# Changes to a minibinder against a quercetin dioxygenase-like cupin family protein

Target, a quercetin dioxygenase-like cupin family protein from Burkholderiaceae: MGYFLGPEKGSVTRADHRTYFGLDDSGSLFARLTNIDGDNQMEAILVRMPPGQKRSEIATRASEQLIHVLSGEITLTLECRDFLLSKGDCAQYKSKVPHAWENSSQGEATILWIGTPKLL

Starting binder: GFVVSDIDILLALRLLERARSELKSKGSSEEDIKALARERFDANIDKLYPDASKPEKDRAKERFAEILKRIRMIKNQ

All structures and outcomes below were computed by a model, and none was measured in a laboratory.

## Round 1: R18M, L48I, M73I

Following R18M, L48I and M73I, the binder was predicted to bind about as strongly as the starting design, which remained the reference. M18 lost the hydrogen bond to the backbone of target L120 but also removed a positive charge near target K118, possibly an even trade. I48 kept only L120 of the target pair L119 and L120, and I73 kept target F21 while releasing T19.

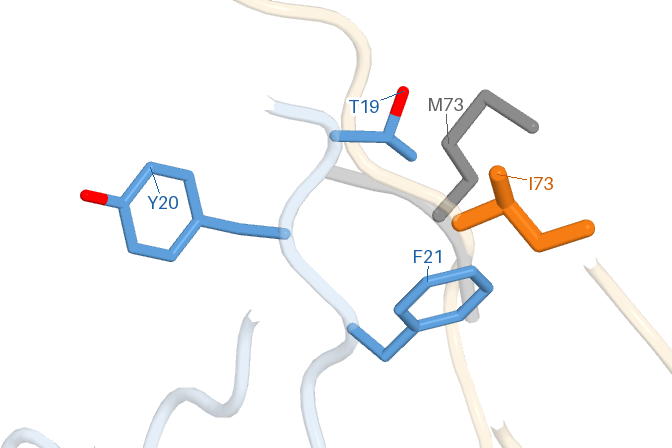
M73I near target T19, Y20 and F21, with the old side chain gray, the new one orange and target residues blue. Here and below, any dashes link polar atoms that lie close in one sampled model; the text counts only contacts that most of the models share.

## Round 2: L48F, I67P

When L48F and I67P were applied, predicted binding went down. The variant could not be placed reliably on the target, leaving no contacts to compare. Phenylalanine may have crowded target L119 and L120, or proline, which lacks a backbone NH, may have disrupted the binder's third helix.

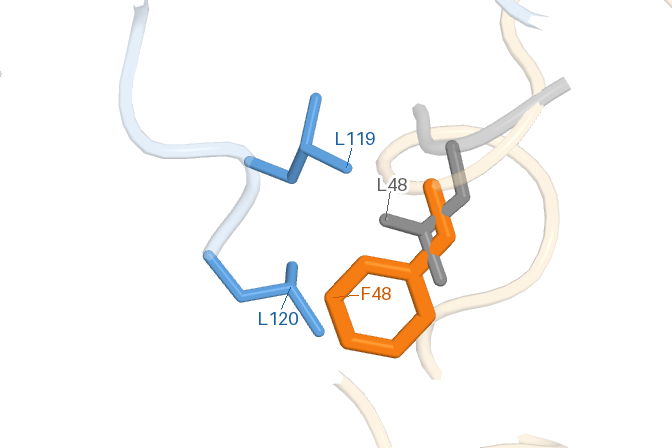
L48F near target L119 and L120, with the variant laid onto the earlier design's pose.

## Round 3: L13I, S21R, L48I

With L13I, S21R and L48I in place, the modelled binder engaged the target better and became the reference. In the first helix, I13 reached target F30 as well as F21. R21, replacing a serine with no stable contact, lay against target I36 and formed a salt bridge with D37, and binder R18 joined it on both residues. I48 again touched only target L120. The added aromatic packing and charge pairing plausibly explained the gain.

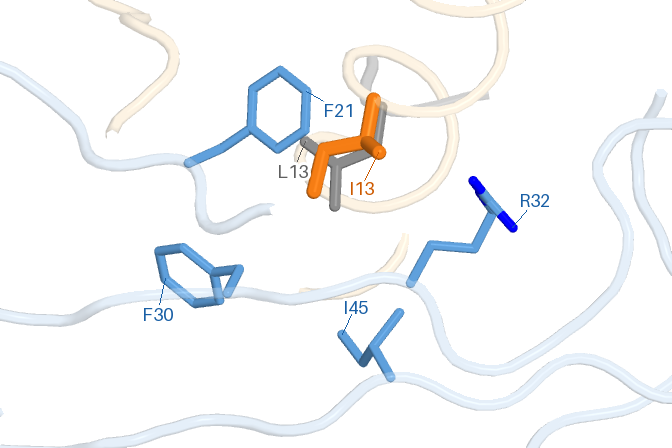
L13I among target F21, F30, R32 and I45.

## Round 4: R18M, Y49L, N76Q

Relative to the new reference, R18M, Y49L and N76Q were predicted to bind worse. M18 still touched target I36 but lost the D37 salt bridge and hydrogen bonds to the I36 and L120 backbones. L49 made no stable contact, and Q76 rested on target R18. R18M had been tolerated in round 1, before binder R18 paired with target D37, so the arginine may since have become more valuable.

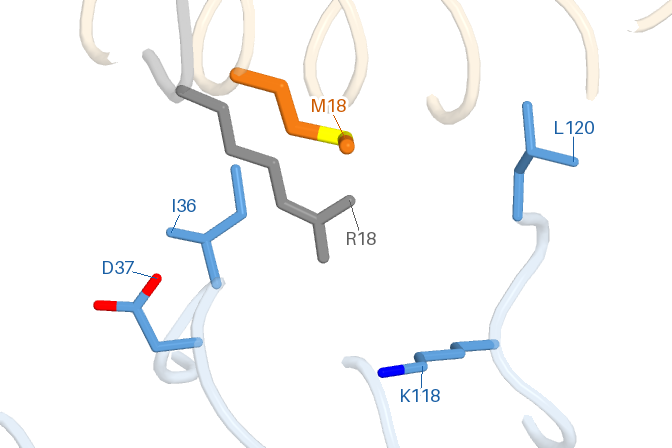
R18M near target I36, D37, K118 and L120.

## Round 5: L15A, R18S, R21H

For predicted binding, L15A, R18S and R21H were strongly detrimental. A15 no longer reached target L120. S18 only grazed target I36, and H21 lay against it without pairing with D37. The first helix thus lost a hydrophobic contact and its charge pairing with that target loop together.

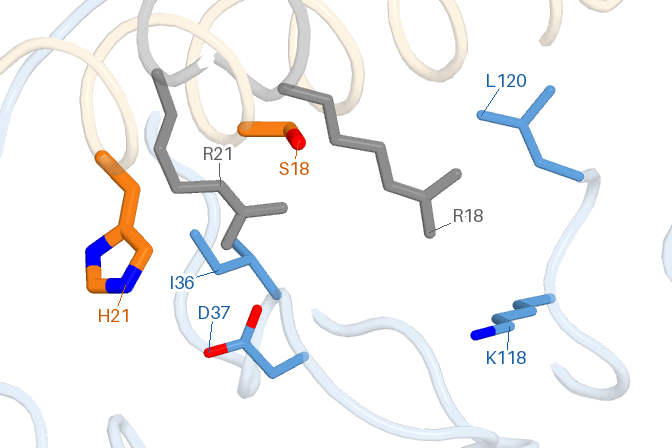
R18S and R21H near target I36, D37, K118 and L120.

## Round 6: V4T, E17D

Following V4T and E17D, the binder was expected to bind much more weakly. The more polar T4 lost contact with target L23. D17 kept the salt bridge to target R32 but no longer packed against it, and binder R18 lost its bridge to target D37. Keeping the charge at position 17 may not have sufficed without glutamate's reach.

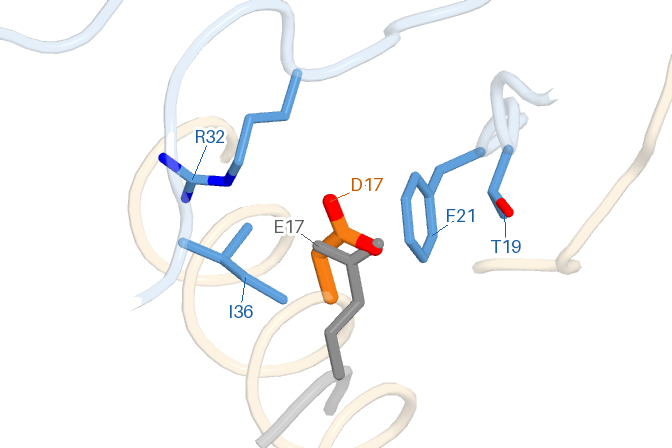
E17D near target T19, F21, R32 and I36.

## Round 7: E17F, R70A, I74Y

When E17F, R70A and I74Y were introduced, computed binding fell. F17 left target F21 and R32 for I36 and D37, giving up its salt bridge. A70 kept its backbone hydrogen bond to target D24 but lost the bridge to D25. In the binder's strand, Y74 extended its packing from target Y20 to F21, G22 and L29, which apparently did not offset the losses.

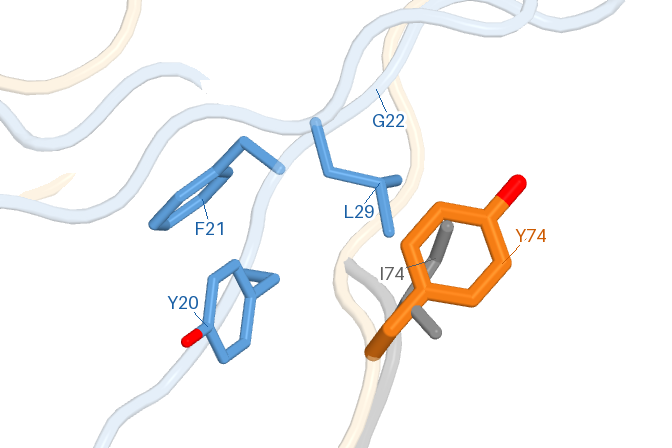
I74Y near target Y20, F21, G22 and L29.

## Round 8: I9L, L15D, R72E

With I9L, L15D and R72E, the target was engaged far worse in the model, and the pose shifted. L9 retained target L23 and F30, but D15 lost the hydrophobic contact with L120. E72 kept its backbone bond to target G22 while replacing a salt bridge to D24 with an acid beside an acid. Either new carboxylate could have been responsible.

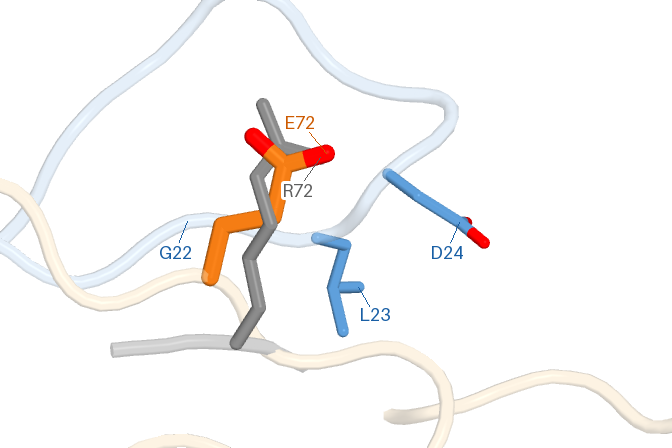
R72E near target G22, L23 and D24.

## Round 9: D6E, R70F, I71Y

Compared with the reference, D6E, R70F and I71Y gave weaker predicted binding. E6 packed against target W101 and W113 but lost the R55 salt bridge and W113 hydrogen bond, and its charge approached target E57. F70 could not pair with target D25. Both Y71 and binder I9 lost target L23, suggesting looser hydrophobic packing there.

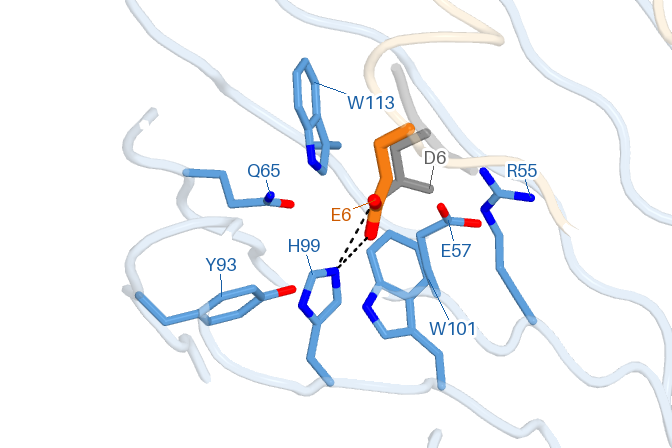
D6E near target R55, E57, W101 and W113.

## Round 10: E17I, Y49F

In terms of expected binding, E17I and Y49F were detrimental. I17 covered target F21, R32 and I36 as glutamate had, but could not form the R32 salt bridge, and binder R18 lost its bridge to target D37. F49 lost only a marginal contact with target T60. Hydrophobic packing alone appeared insufficient at position 17.

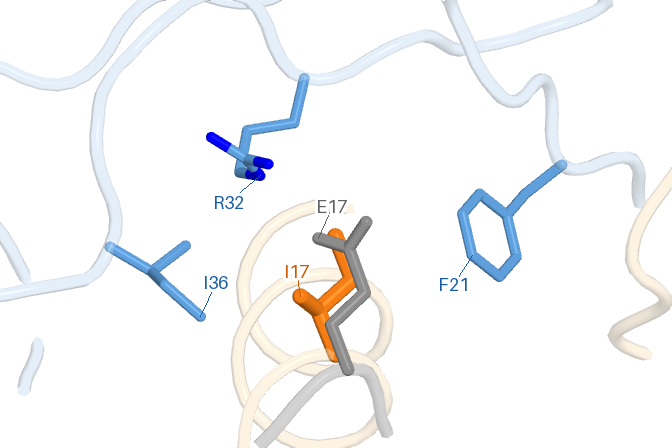
E17I near target F21, R32 and I36.

## Round 11: S5L, L10V, E17R

After S5L, L10V and E17R, the binder was predicted to bind more weakly. L5 lost the contact with target E57, and the smaller V10 lost I45. R17 found target N35 and D37 but placed a positive charge beside R32, while binder R18 lost target I36. The new salt bridge to D37 seemed a poor substitute for the one to R32.

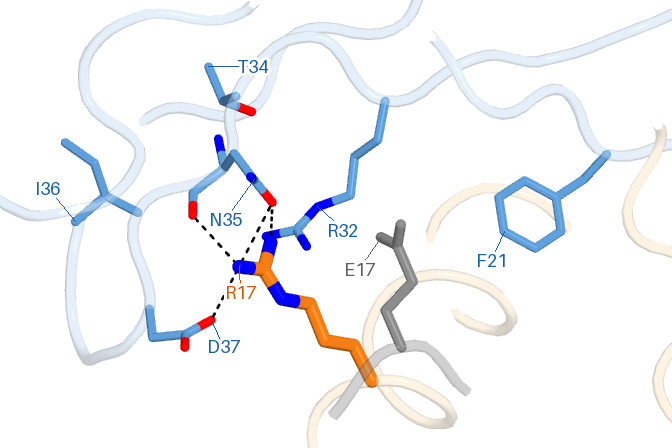
E17R near target F21, R32, N35, I36 and D37.

## Round 12: S5A, I13L, K47I

Applying S5A, I13L and K47I sharply lowered computed binding. A5 lost target E57, and I47 settled against target L120. L13, a return to the starting residue, kept target F21 but lost F30. This agreed with a preference for isoleucine at position 13, although these small contact differences did not fully explain so large a drop.

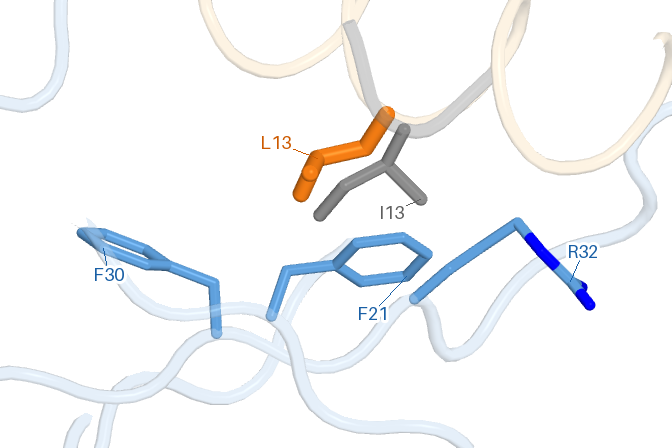
I13L near target F21, F30 and R32.

## Round 13: D6G, I9E

With D6G and I9E in place, modelled engagement was far worse than for the reference. G6, lacking a side chain, lost target W113 and the R55 salt bridge. E9 took over the pairing with target R55 but lost F30 and brought a charge against L23. The bridge probably could not repay the cost of an acid on this hydrophobic patch.

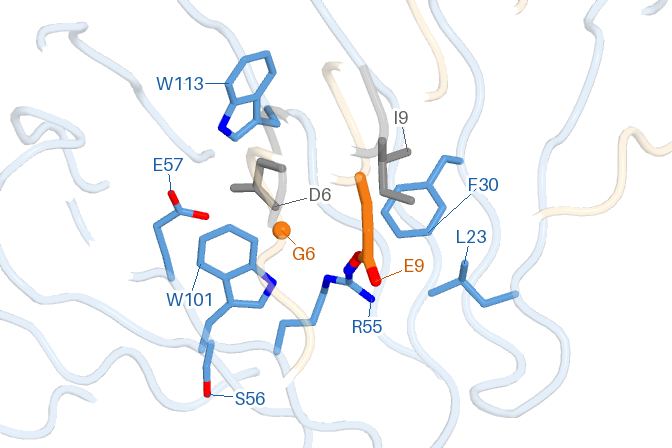
D6G and I9E near target L23, F30, R55 and W113.

## Round 14: S5G, R21K, D58E

Relative to the reference, S5G, R21K and D58E were expected to bind worse. K21 preserved the salt bridge to target D37 but not the packing on I36, which arginine's broad, flat end may suit better. G5 lost target E57 and may have loosened its loop. Neither acid at binder position 58 made a stable contact.

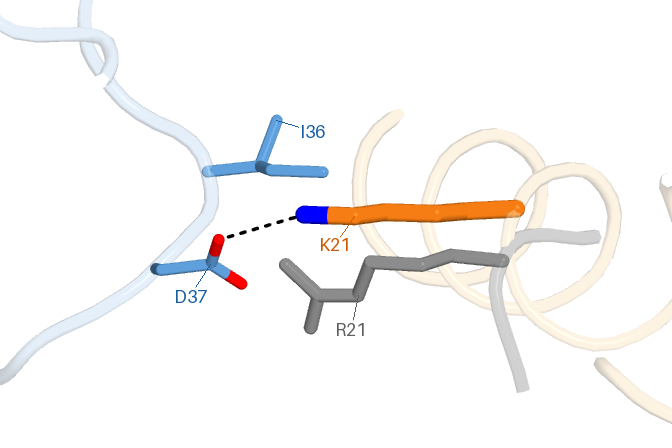
R21K near target I36 and D37.

## Round 15: N44F, R70G

As far as predicted binding went, N44F and R70G were detrimental. F44, in the second helix, touched target L119 in addition to L120, but binder I7 lost L119. G70 retained only its backbone bond to target D24, losing the packing there and the D25 salt bridge. Glycine may also have made the approach to the binder's strand too flexible.

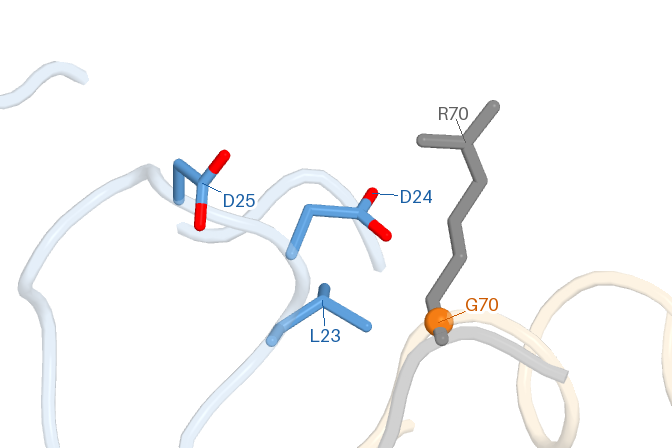
R70G near target L23, D24 and D25.

## Round 16: D6K, I9L, R70I

Following D6K, I9L and R70I, predicted binding was about as strong as before, and the reference was kept. K6 exchanged the salt bridge with target R55 for one with E57 and lay against W101 and W113. L9 kept target F30 but left L23, which I70 now touched along with D24. The bridge from binder R70 to target D25 therefore seemed dispensable, at least alongside these compensating contacts.

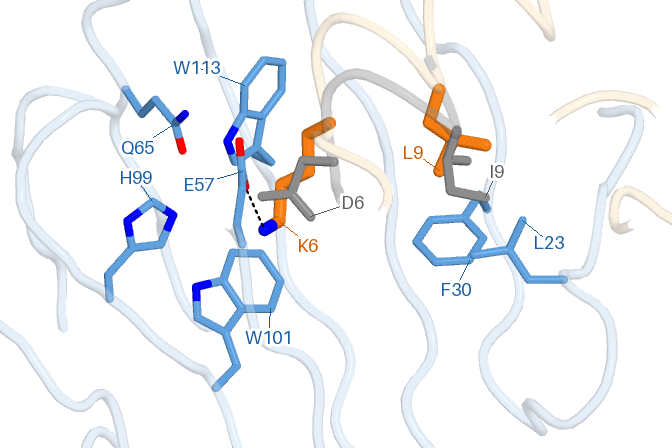
D6K and I9L near target L23, F30, E57, W101 and W113.

## Round 17: V4Y, D6K, I74L

When V4Y, D6K and I74L were applied, computed binding stayed roughly flat, and none was carried forward. Y4 still covered target L23, and L74 preserved the backbone bond and packing with target Y20. K6 rested on target W101 and W113 without a salt bridge, suggesting that position 6 did not require an acid.

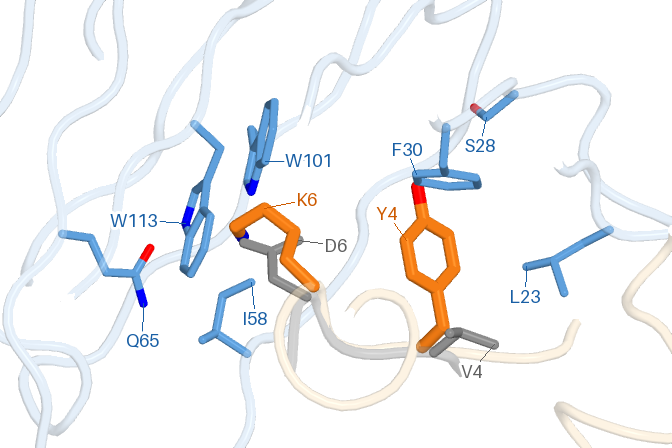
D6K and V4Y near target L23, F30, W101 and W113.

## Round 18: L10P, R20M

With L10P and R20M, the target was predicted to be engaged better, and this design became the reference. P10 kept target E43, I45 and W113 and added I58. It lay in the first turn of its helix, where proline is usually tolerated and may have fixed the local backbone. Binder D8 gained contacts with target T60 and the R61 backbone, despite approaching the like-charged E43, while binder D6 left target W113. M20 packed against target T19, where arginine had made no stable contact. The contributions of the two changes were not separated.

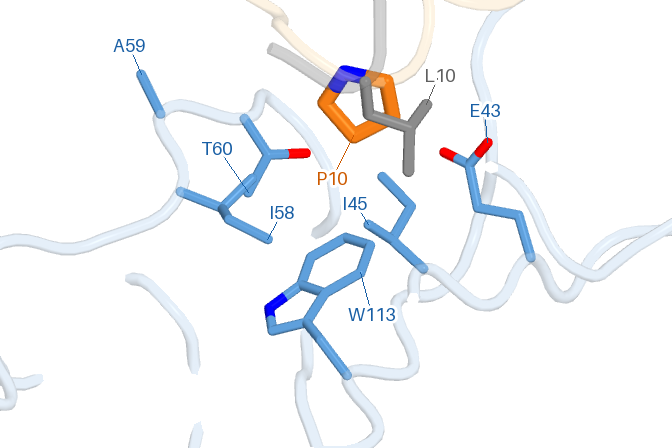
L10P among target E43, I45, I58, A59, T60 and W113.

## Round 19: F2Y, V3D, R59L

Against that reference, F2Y, V3D and R59L were expected to bind about the same and were not retained. None of these binder positions touched the target consistently before or after, which probably explained the neutral result.

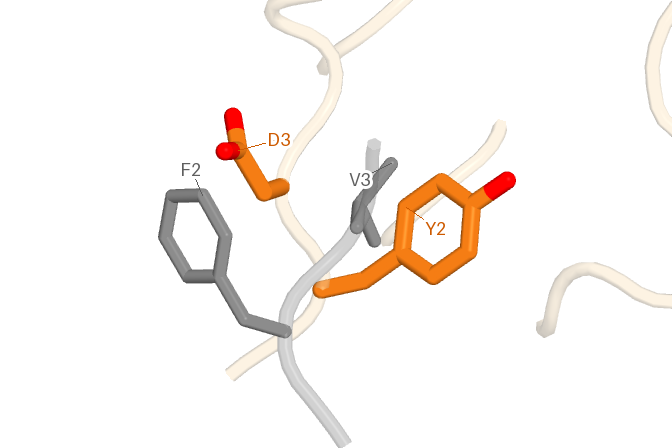
F2Y and V3D, with no target residue close enough to be drawn.

## Final design

The best design came from round 18 and carried L10P, L13I, R20M, S21R and L48I. It was predicted to bind far better than the starting binder, with a confidently modelled interface.

Final binder: GFVVSDIDIPLAIRLLERAMRELKSKGSSEEDIKALARERFDANIDKIYPDASKPEKDRAKERFAEILKRIRMIKNQ

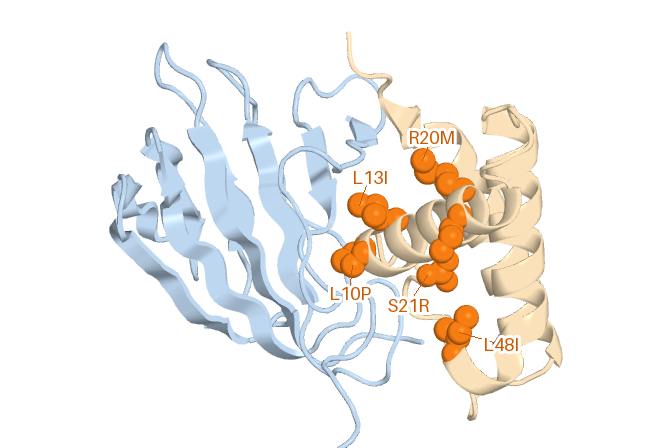
The whole final complex, with the target pale blue, the binder pale orange and side chains that differ from the start as orange spheres.

## What the predictions favored

The predictions favored a first helix with hydrophobic side chains at binder positions 9, 10, 11 and 13, facing target L23, I45, W113, L119, L120 and F21. The best design had proline at 10, isoleucine at 13 and methionine at 20, the last against target T19. Further along, the favored charges were binder E17 opposite target R32, and binder R18 and R21 opposite target D37, supported by R14 opposite target E43. Every variant that replaced E17 fared worse, even with aspartate.

On one flank, binder positions 44, 47 and 48 covered target L120. On the other, binder residues 70, 72 and 74 made backbone hydrogen bonds to target D24, G22 and Y20, while hydrophobic side chains at 71, 73 and 74 covered target F21. Binder position 6 tolerated lysine, and positions 2, 3 and 59 appeared permissive.

The predictions argued against acids at binder positions 9, 15 and 72, a positive charge facing target R32, shortening L15 or either arginine at target D37, glycine at 5, 6 or 70, and proline within the third helix. Because every round combined changes, these position-level preferences remained inferences.